User: The target is MecI, a bacterial repressor that regulates methicillin resistance.

Its sequence: MNTTQLGRVQLLIMQVLWENERATAREITDRINQSEPIAHSTVQTLLRGLEDKQAVDHETEGRTFTFFPLICEADFKQSATQDLLTRVFRGSVEGLVAHLLQSEDVSADELADLRKLINRQAKKKGS

The starting minibinder, 88 residues long: SELEKRIKKARKDAKELLKEGEKELKKKEGDADAYFKAAKLWMDIYDFADIVMGGLDMIEAGLWDEADMKKLEEEKKEIKKDLKKVKQ

Here is the predicted structure of the unmutated complex.
Amino acid sequence: MNTTQLGRVQLLIMQVLWENERATAREITDRINQSEPIAHSTVQTLLRGLEDKQAVDHETEGRTFTFFPLICEADFKQSATQDLLTRVFRGSVEGLVAHLLQSEDVSADELADLRKLINRQAKKKGS
Amino acid sequence: SELEKRIKKARKDAKELLKEGEKELKKKEGDADAYFKAAKLWMDIYDFADIVMGGLDMIEAGLWDEADMKKLEEEKKEIKKDLKKVKQ
Repeated sequence: MNTTQLGRVQLLIMQVLWENERATAREITDRINQSEPIAHSTVQTLLRGLEDKQAVDHETEGRTFTFFPLICEADFKQSATQDLLTRVFRGSVEGLVAHLLQSEDVSADELADLRKLINRQAKKKGS
Repeated sequence: SELEKRIKKARKDAKELLKEGEKELKKKEGDADAYFKAAKLWMDIYDFADIVMGGLDMIEAGLWDEADMKKLEEEKKEIKKDLKKVKQ
């Protein structure tokens, strides 16, 4: 994990906020309940934890808080991927990719798409 | 109050679980499958700890009741059960 340590449900909350840019605790609760049951009081408590970690902030409209993310999804993904690469794969990009291909059911079409992506990135670095 | 006593115990338990989870995660570095199992548990411990740290304020505000406390205590039991599996 990186300097912002998030729990599983806290990550679900962040995903709702990254998708919608802004949401009330009720809206977050309702969105997560589409996939798994969660209490509104739990979401409220976890949002407070996210504020303490400086991952979200809110603004007040009357008696209602509307939350928004302070960290962007791209930066979070990059930090989490780098941490995983360092801690688990000893800095080996090949090791990470090999593990994904072995542990996932990857179709021939998905492999072809992956090859195109790798080739595009190789051209950028060679340019 | 009764809820205040229970949440204070949960705070102590959360500190212990955070320490134990971190130890298991470090032991699993370099073993991807074992690391991911430990990491999933670690994320559950983080959620539990944050809920517990906010719990006294929620009780004082009248926003938590016996049902909320029972859910928290059940989550602790599941975390301890999962921790046993990770240690194996």

Where does the binder sit?

Expert: Mainly through its second helix, it covers three parts of MecI: Q5 to L11, where a loop enters a helix; the helical stretch from S41 to K53; and a patch around L84, R87, V88, F89 and H99. All structures and effects on binding discussed here come from computation, not experiment.

User: With the starting binder as the baseline, what does D57Q/M58H do?

Expert: It is expected to reduce affinity greatly. In helix 2, binder D57 forms a salt bridge with target R48, while M58 only grazes MecI. The variant cannot be placed reliably. Losing the charge pair may be responsible, but neither mutation is isolated.

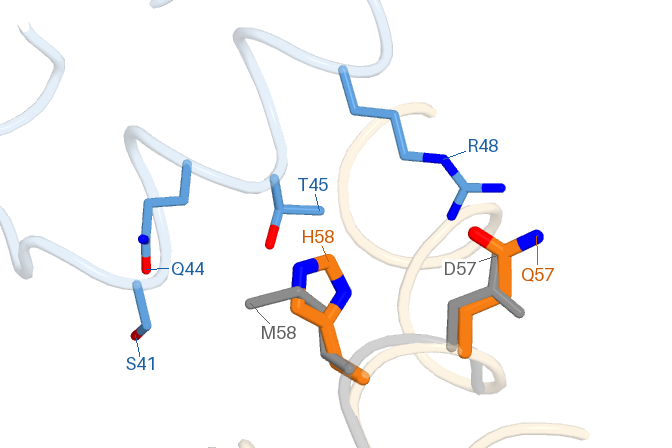
D57Q/M58H is overlaid on the baseline pose near target S41, Q44, T45 and R48, with old side chains gray, new ones orange and target residues blue. Each close-up shows one of several predicted models, with close polar atoms joined by dashes; a bond that most other predictions lack is treated as absent in the text.

User: What about D50K?

Expert: That is a large predicted loss. Binder D50, in helix 2, hydrogen-bonds to target Q10 and pairs with target K53. Lysine probably replaces that attraction with repulsion, and no dependable complex emerges.

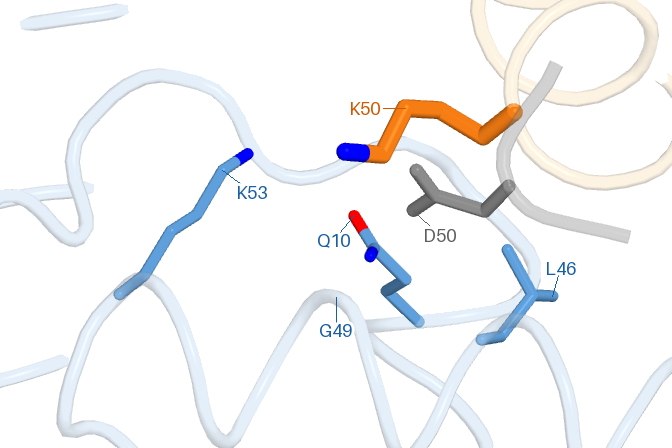
D50K is shown with target Q10, L46, G49 and K53.

User: And G30D/I51H?

Expert: The pair is predicted to be strongly deleterious. Binder G30 lies in a loop at the interface's edge, whereas I51, in helix 2, rests against target T42, T45 and L46. A polar ring may suit that surface poorly, though the variant's placement is uncertain and G30D could contribute.

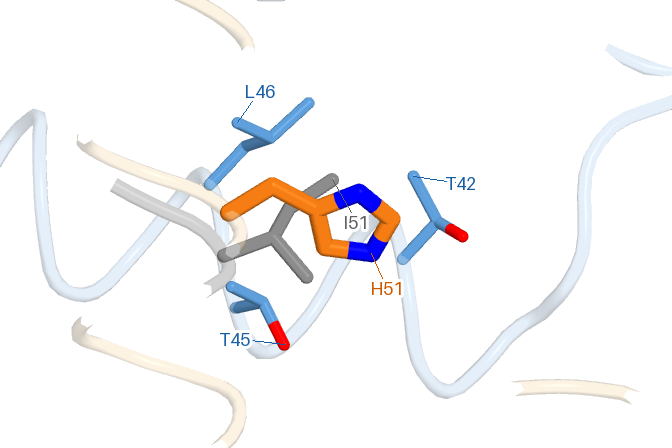
I51H appears beside target T42, T45 and L46.

User: How does D44E/D47E fare?

Expert: It is expected to hurt badly. On binder helix 2, D44 pairs with target R8, and D47 hydrogen-bonds to the backbone of target R8, V9 and Q10. The first turn of a helix exposes amide groups that welcome a carboxylate. Glutamate keeps the charge but adds length, so the lack of a reliable pose suggests that geometry matters.

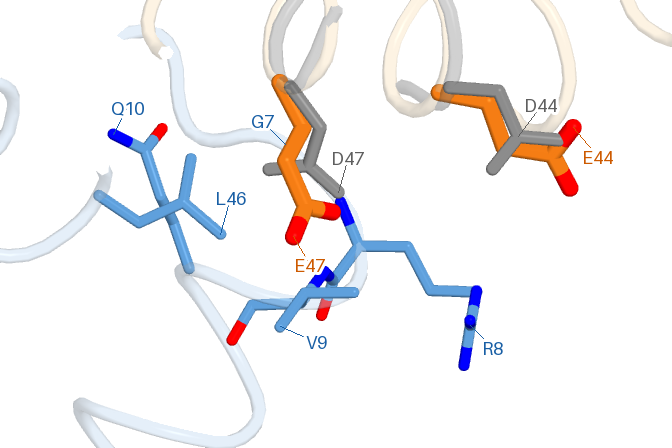
D44E/D47E is overlaid on the baseline pose near target R8, V9 and Q10.

User: What happens with Y46R?

Expert: It is expected to enhance affinity greatly and becomes the baseline. The helix 2 tyrosine hydrogen-bonds to target Q5; arginine instead lies against target L6. Binder W42 also gains a hydrogen bond to the target's T4 backbone, and binder E29 adds packing against target R87. These changes apparently outweigh bringing a positive charge near target K53.

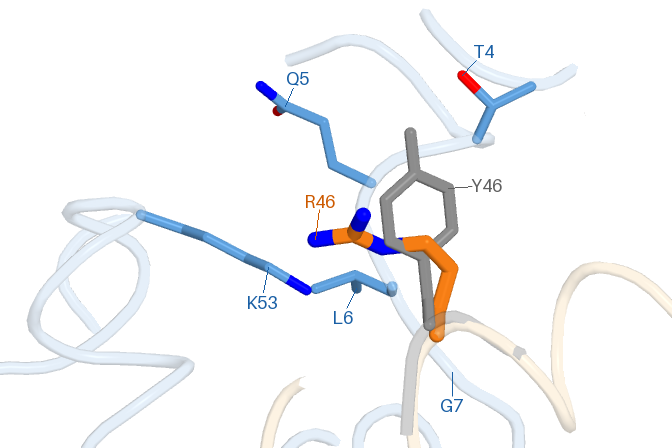
Y46R is shown with target T4, Q5, L6 and K53.

User: From there, what does M43D/R46E do?

Expert: The result is a large predicted loss, with no trustworthy pose. Binder M43, in helix 2, nestles against target G7, R8 and L11, and R46 against target L6. Carboxylates are costly to shield from water and may replace that packing poorly.

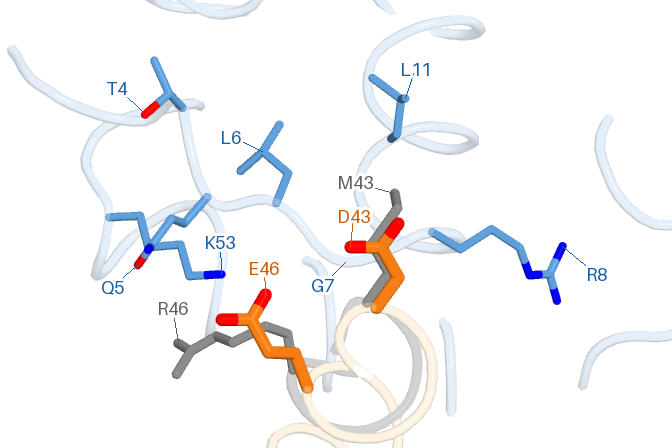
M43D/R46E appears with target L6, G7, R8 and L11.

User: And W42L/E75Q?

Expert: This is predicted to be beneficial, and both mutations join the baseline. Leucine gives up the bond to target T4, and position 75, in helix 3, has no lasting target contact before or after. Binder R46 is no longer near target K53, perhaps easing repulsion, but binder D68 loses its bond to target S41. The contacts do not clearly explain the gain.

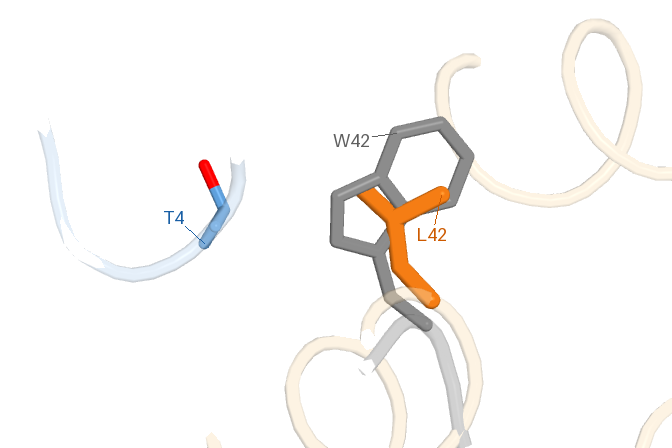
W42L is shown beside target T4.

User: What about M43V/I51N?

Expert: It is expected to reduce affinity sharply. Valine shortens the side chain reaching target G7, R8 and L11, while asparagine makes the one facing target T42 and L46 polar. Either could undermine packing, though the variant has no dependable arrangement to inspect.

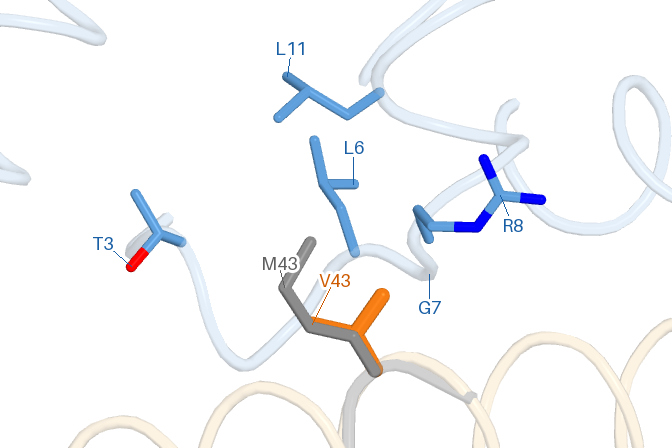
M43V is overlaid on the baseline pose near target G7, R8 and L11.

User: How does D33G/L42E compare?

Expert: It is expected to hurt. Binder D33 only brushes target H99, a contact glycine lacks, and E42 just reaches target Q5. Binder M43 and R46 lose their packing against target L11 and L6, respectively. Glycine may loosen helix 2, or glutamate may disturb its neighbours.

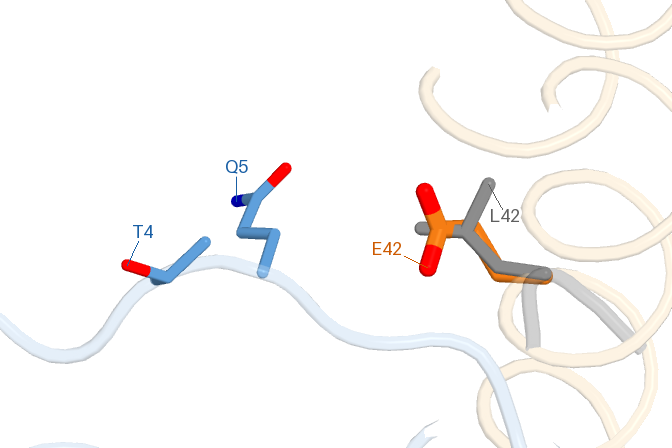
L42E appears near target T4 and Q5.

User: What does I51V/G54S do?

Expert: It is predicted to be highly deleterious. Valine, one carbon smaller, keeps target L46 but loses target T42. Serine presses against target T45, which the helix 2 glycine scarcely meets. Lost packing and added crowding are both plausible causes.

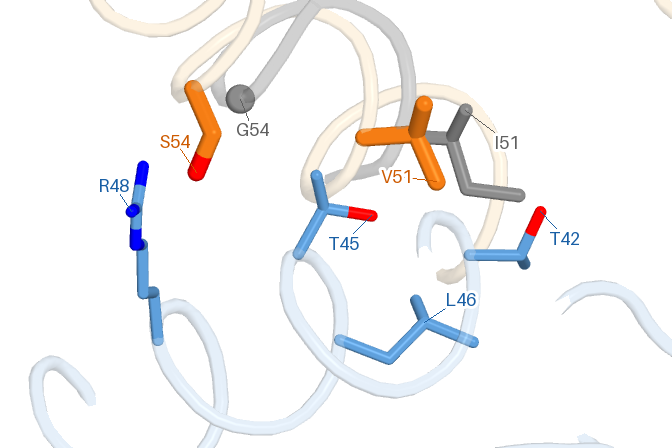
I51V/G54S is shown with target T42, T45, L46 and R48.

User: And A39I?

Expert: It is predicted to be roughly neutral, so the baseline stays. Neither side chain at this helix 2 position engages MecI consistently, which fits the outcome.

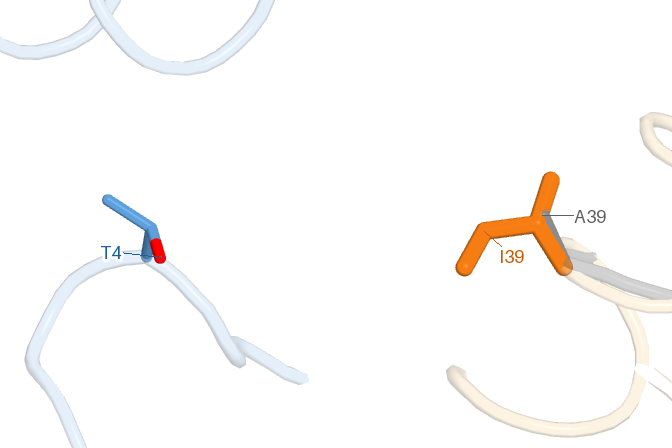
A39I appears with target T4.

User: What about G30L/I51V?

Expert: A large loss is predicted. The binder loop gives up the backbone hydrogen bond that G30 now makes with target R87, and valine again loses target T42. New bonds from binder L25 and Y35 apparently cannot compensate. Suspicion falls on I51V a second time, though it is not isolated.

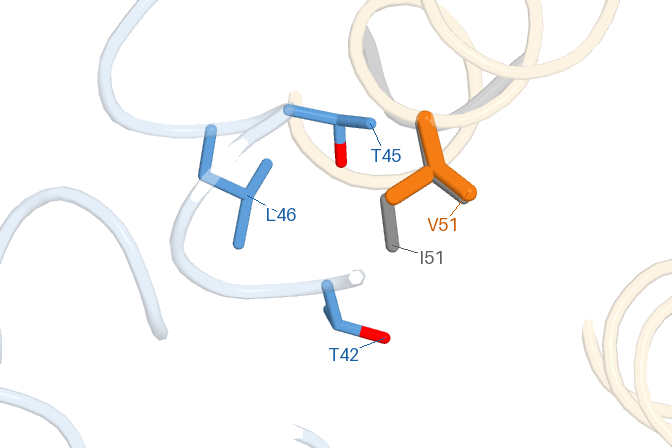
I51V is shown against target T42, T45 and L46.

User: How does A10L/A39L fare?

Expert: It is expected to help and becomes the baseline. Neither position, in helices 1 and 2, holds a steady target contact before or after. Yet binder R46 gains a hydrogen bond to the target's L6 backbone, and binder W64 settles against target S41 and T45, although M43 loses target L11. The leucines may act indirectly by adjusting the binder's internal packing.

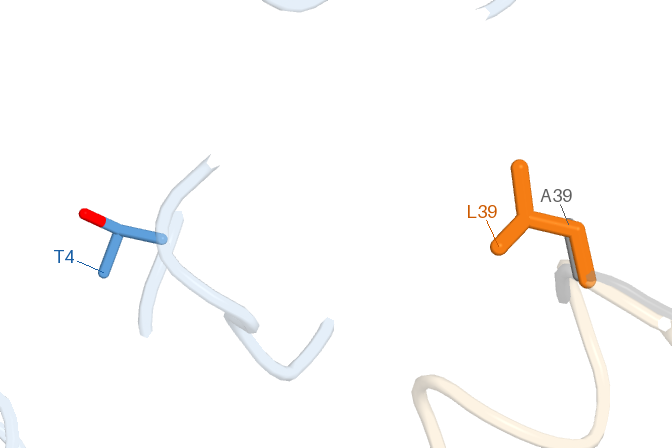
A39L appears with target T4.

User: What happens with D47T/W64S?

Expert: Affinity is expected to fall steeply. Binder D47 bonds to the backbone of target R8, V9 and Q10, whereas neutral threonine keeps only the bond to R8. In the binder loop, serine loses tryptophan's contacts with target S41 and T45. Either loss could matter.

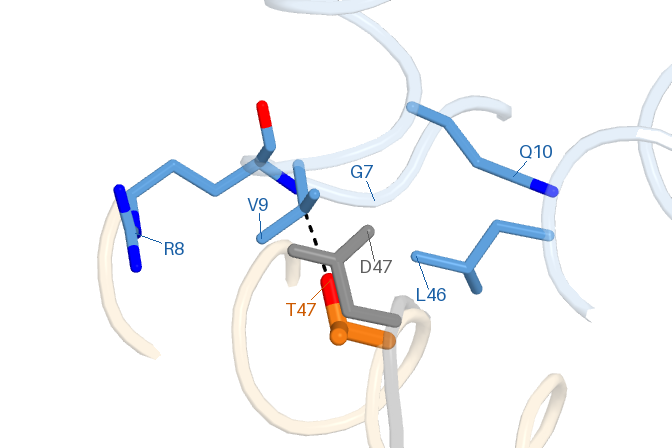
D47T is shown with target G7, R8, V9 and Q10.

User: And D50Y/M58S?

Expert: That is a large predicted loss. Tyrosine leans on target Q10 and K53 without aspartate's hydrogen bond or salt bridge. Serine gives up the packing M58 now makes with target Q44 and T45, and binder W64 loses target S41. Both polar and nonpolar contacts seem to suffer.

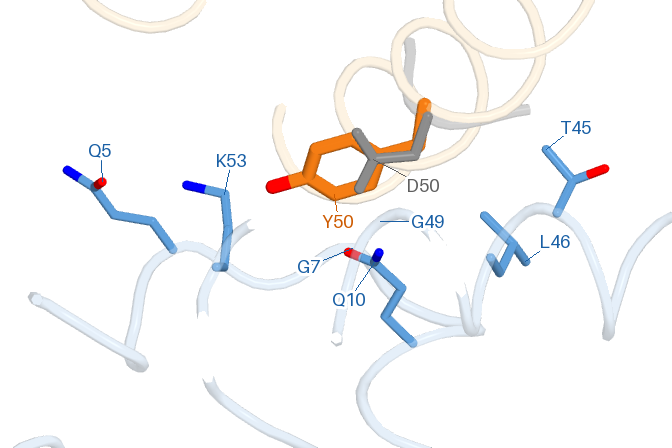
D50Y appears among target Q10, G49 and K53.

User: What about E29Q/D50Y?

Expert: It is predicted to be deleterious. Binder Q29, in a loop, still touches target R87, and Y50 touches target Q10, G49 and K53, but both salt bridges disappear. Packing seems an incomplete substitute for charge pairing. The milder loss than with D50Y/M58S suggests that M58 matters too.

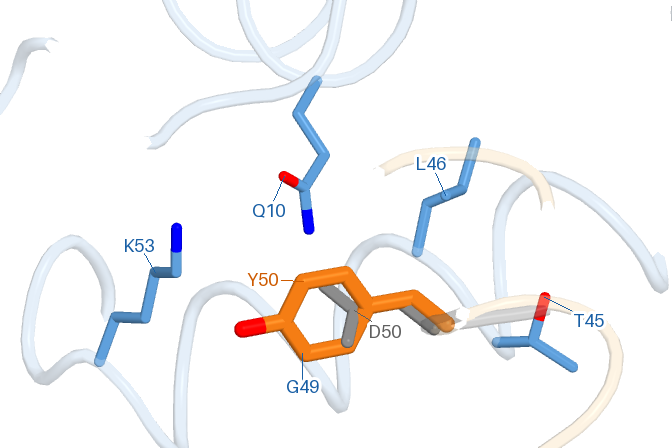
D50Y is shown with target Q10, T45, L46, G49 and K53.

User: How does M43Y/D50H do?

Expert: It is expected to hurt severely. Tyrosine puts a rigid ring where flexible methionine fits against target G7 and R8, and histidine removes the negative charge facing target K53. With no credible pose, either explanation remains tentative.

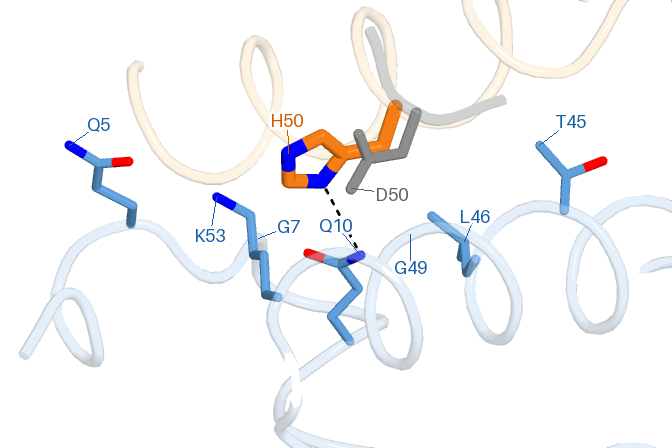
D50H appears near target Q10, G49 and K53.

User: And D33Y/Y35N?

Expert: This variant is expected to reduce affinity. In helix 2, Y33 finds no lasting target contact. Binder Y35 lies across target R87 and V88; asparagine keeps V88 and hydrogen-bonds to R87, but binder E29 loses its salt bridge there. The ring may help organize this patch.

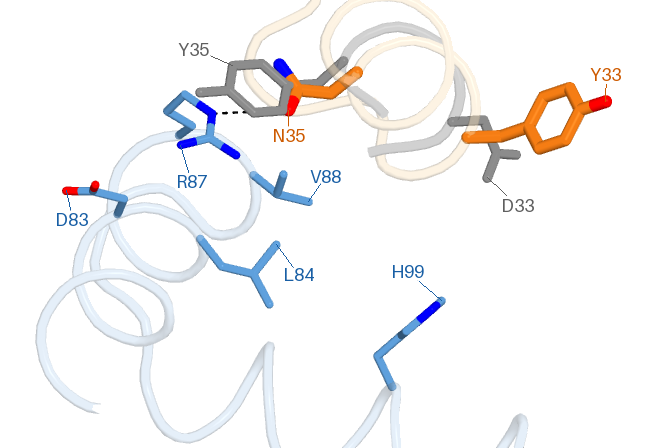
D33Y/Y35N is shown with target R87, V88 and H99.

User: What does M43W/I51F do?

Expert: It is predicted to be strongly deleterious. Tryptophan still touches target R8 but loses the backbone bond there and the packing against target G7. Phenylalanine retains target T42 and L46. Binder R46 and D47 lose backbone bonds to target L6 and Q10, respectively, suggesting that extra bulk displaces neighbouring contacts.

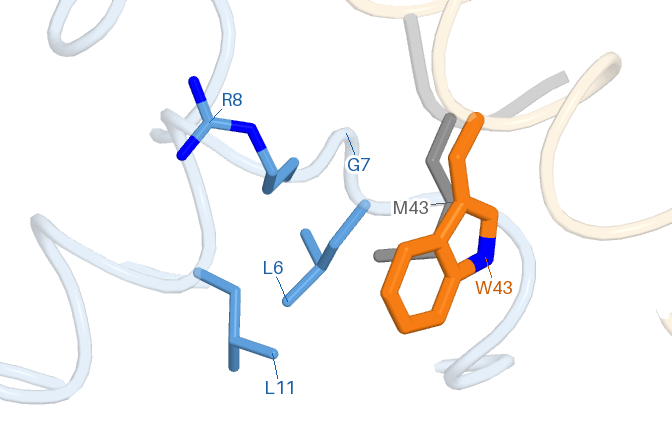
M43W appears beside target L6, G7, R8 and L11.

User: Which design comes out best overall?

Expert: The one carrying A10L/A39L/W42L/Y46R/E75Q, a large predicted gain over the start, with a confidently modelled interface.

Its sequence: SELEKRIKKLRKDAKELLKEGEKELKKKEGDADAYFKALKLLMDIRDFADIVMGGLDMIEAGLWDEADMKKLEEQKKEIKKDLKKVKQ

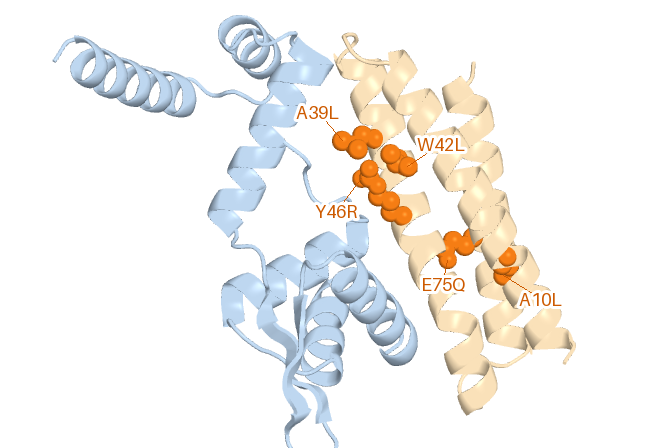
The final complex shows the target in pale blue and the binder in pale orange, with side chains that differ from the start as orange spheres.

User: So what does MecI want from a binder?

Expert: The predictions favor short acidic side chains on helix 2: D47 against the backbone of target R8 to Q10, and D50 against target Q10 and K53. Binder E29 and D57 add salt bridges to target R87 and R48. At binder position 46, beside target L6, arginine is favored over tyrosine, the only gain traced to a single mutation.

For packing, they favor flexible M43 against target G7 and R8, I51 against target T42 and L46, M58 and W64 around target T45, and aromatic Y35 over target R87 and V88. Binder A32 and F36 also cover the target's nonpolar patch, though no variant probes them.

They argue against reversing the charge at binder position 50. More tentatively, since those mutations come in pairs, they disfavor lengthening or neutralizing the interface aspartates, replacing G30 or G54, and making positions 43 and 51 smaller, more polar or aromatic.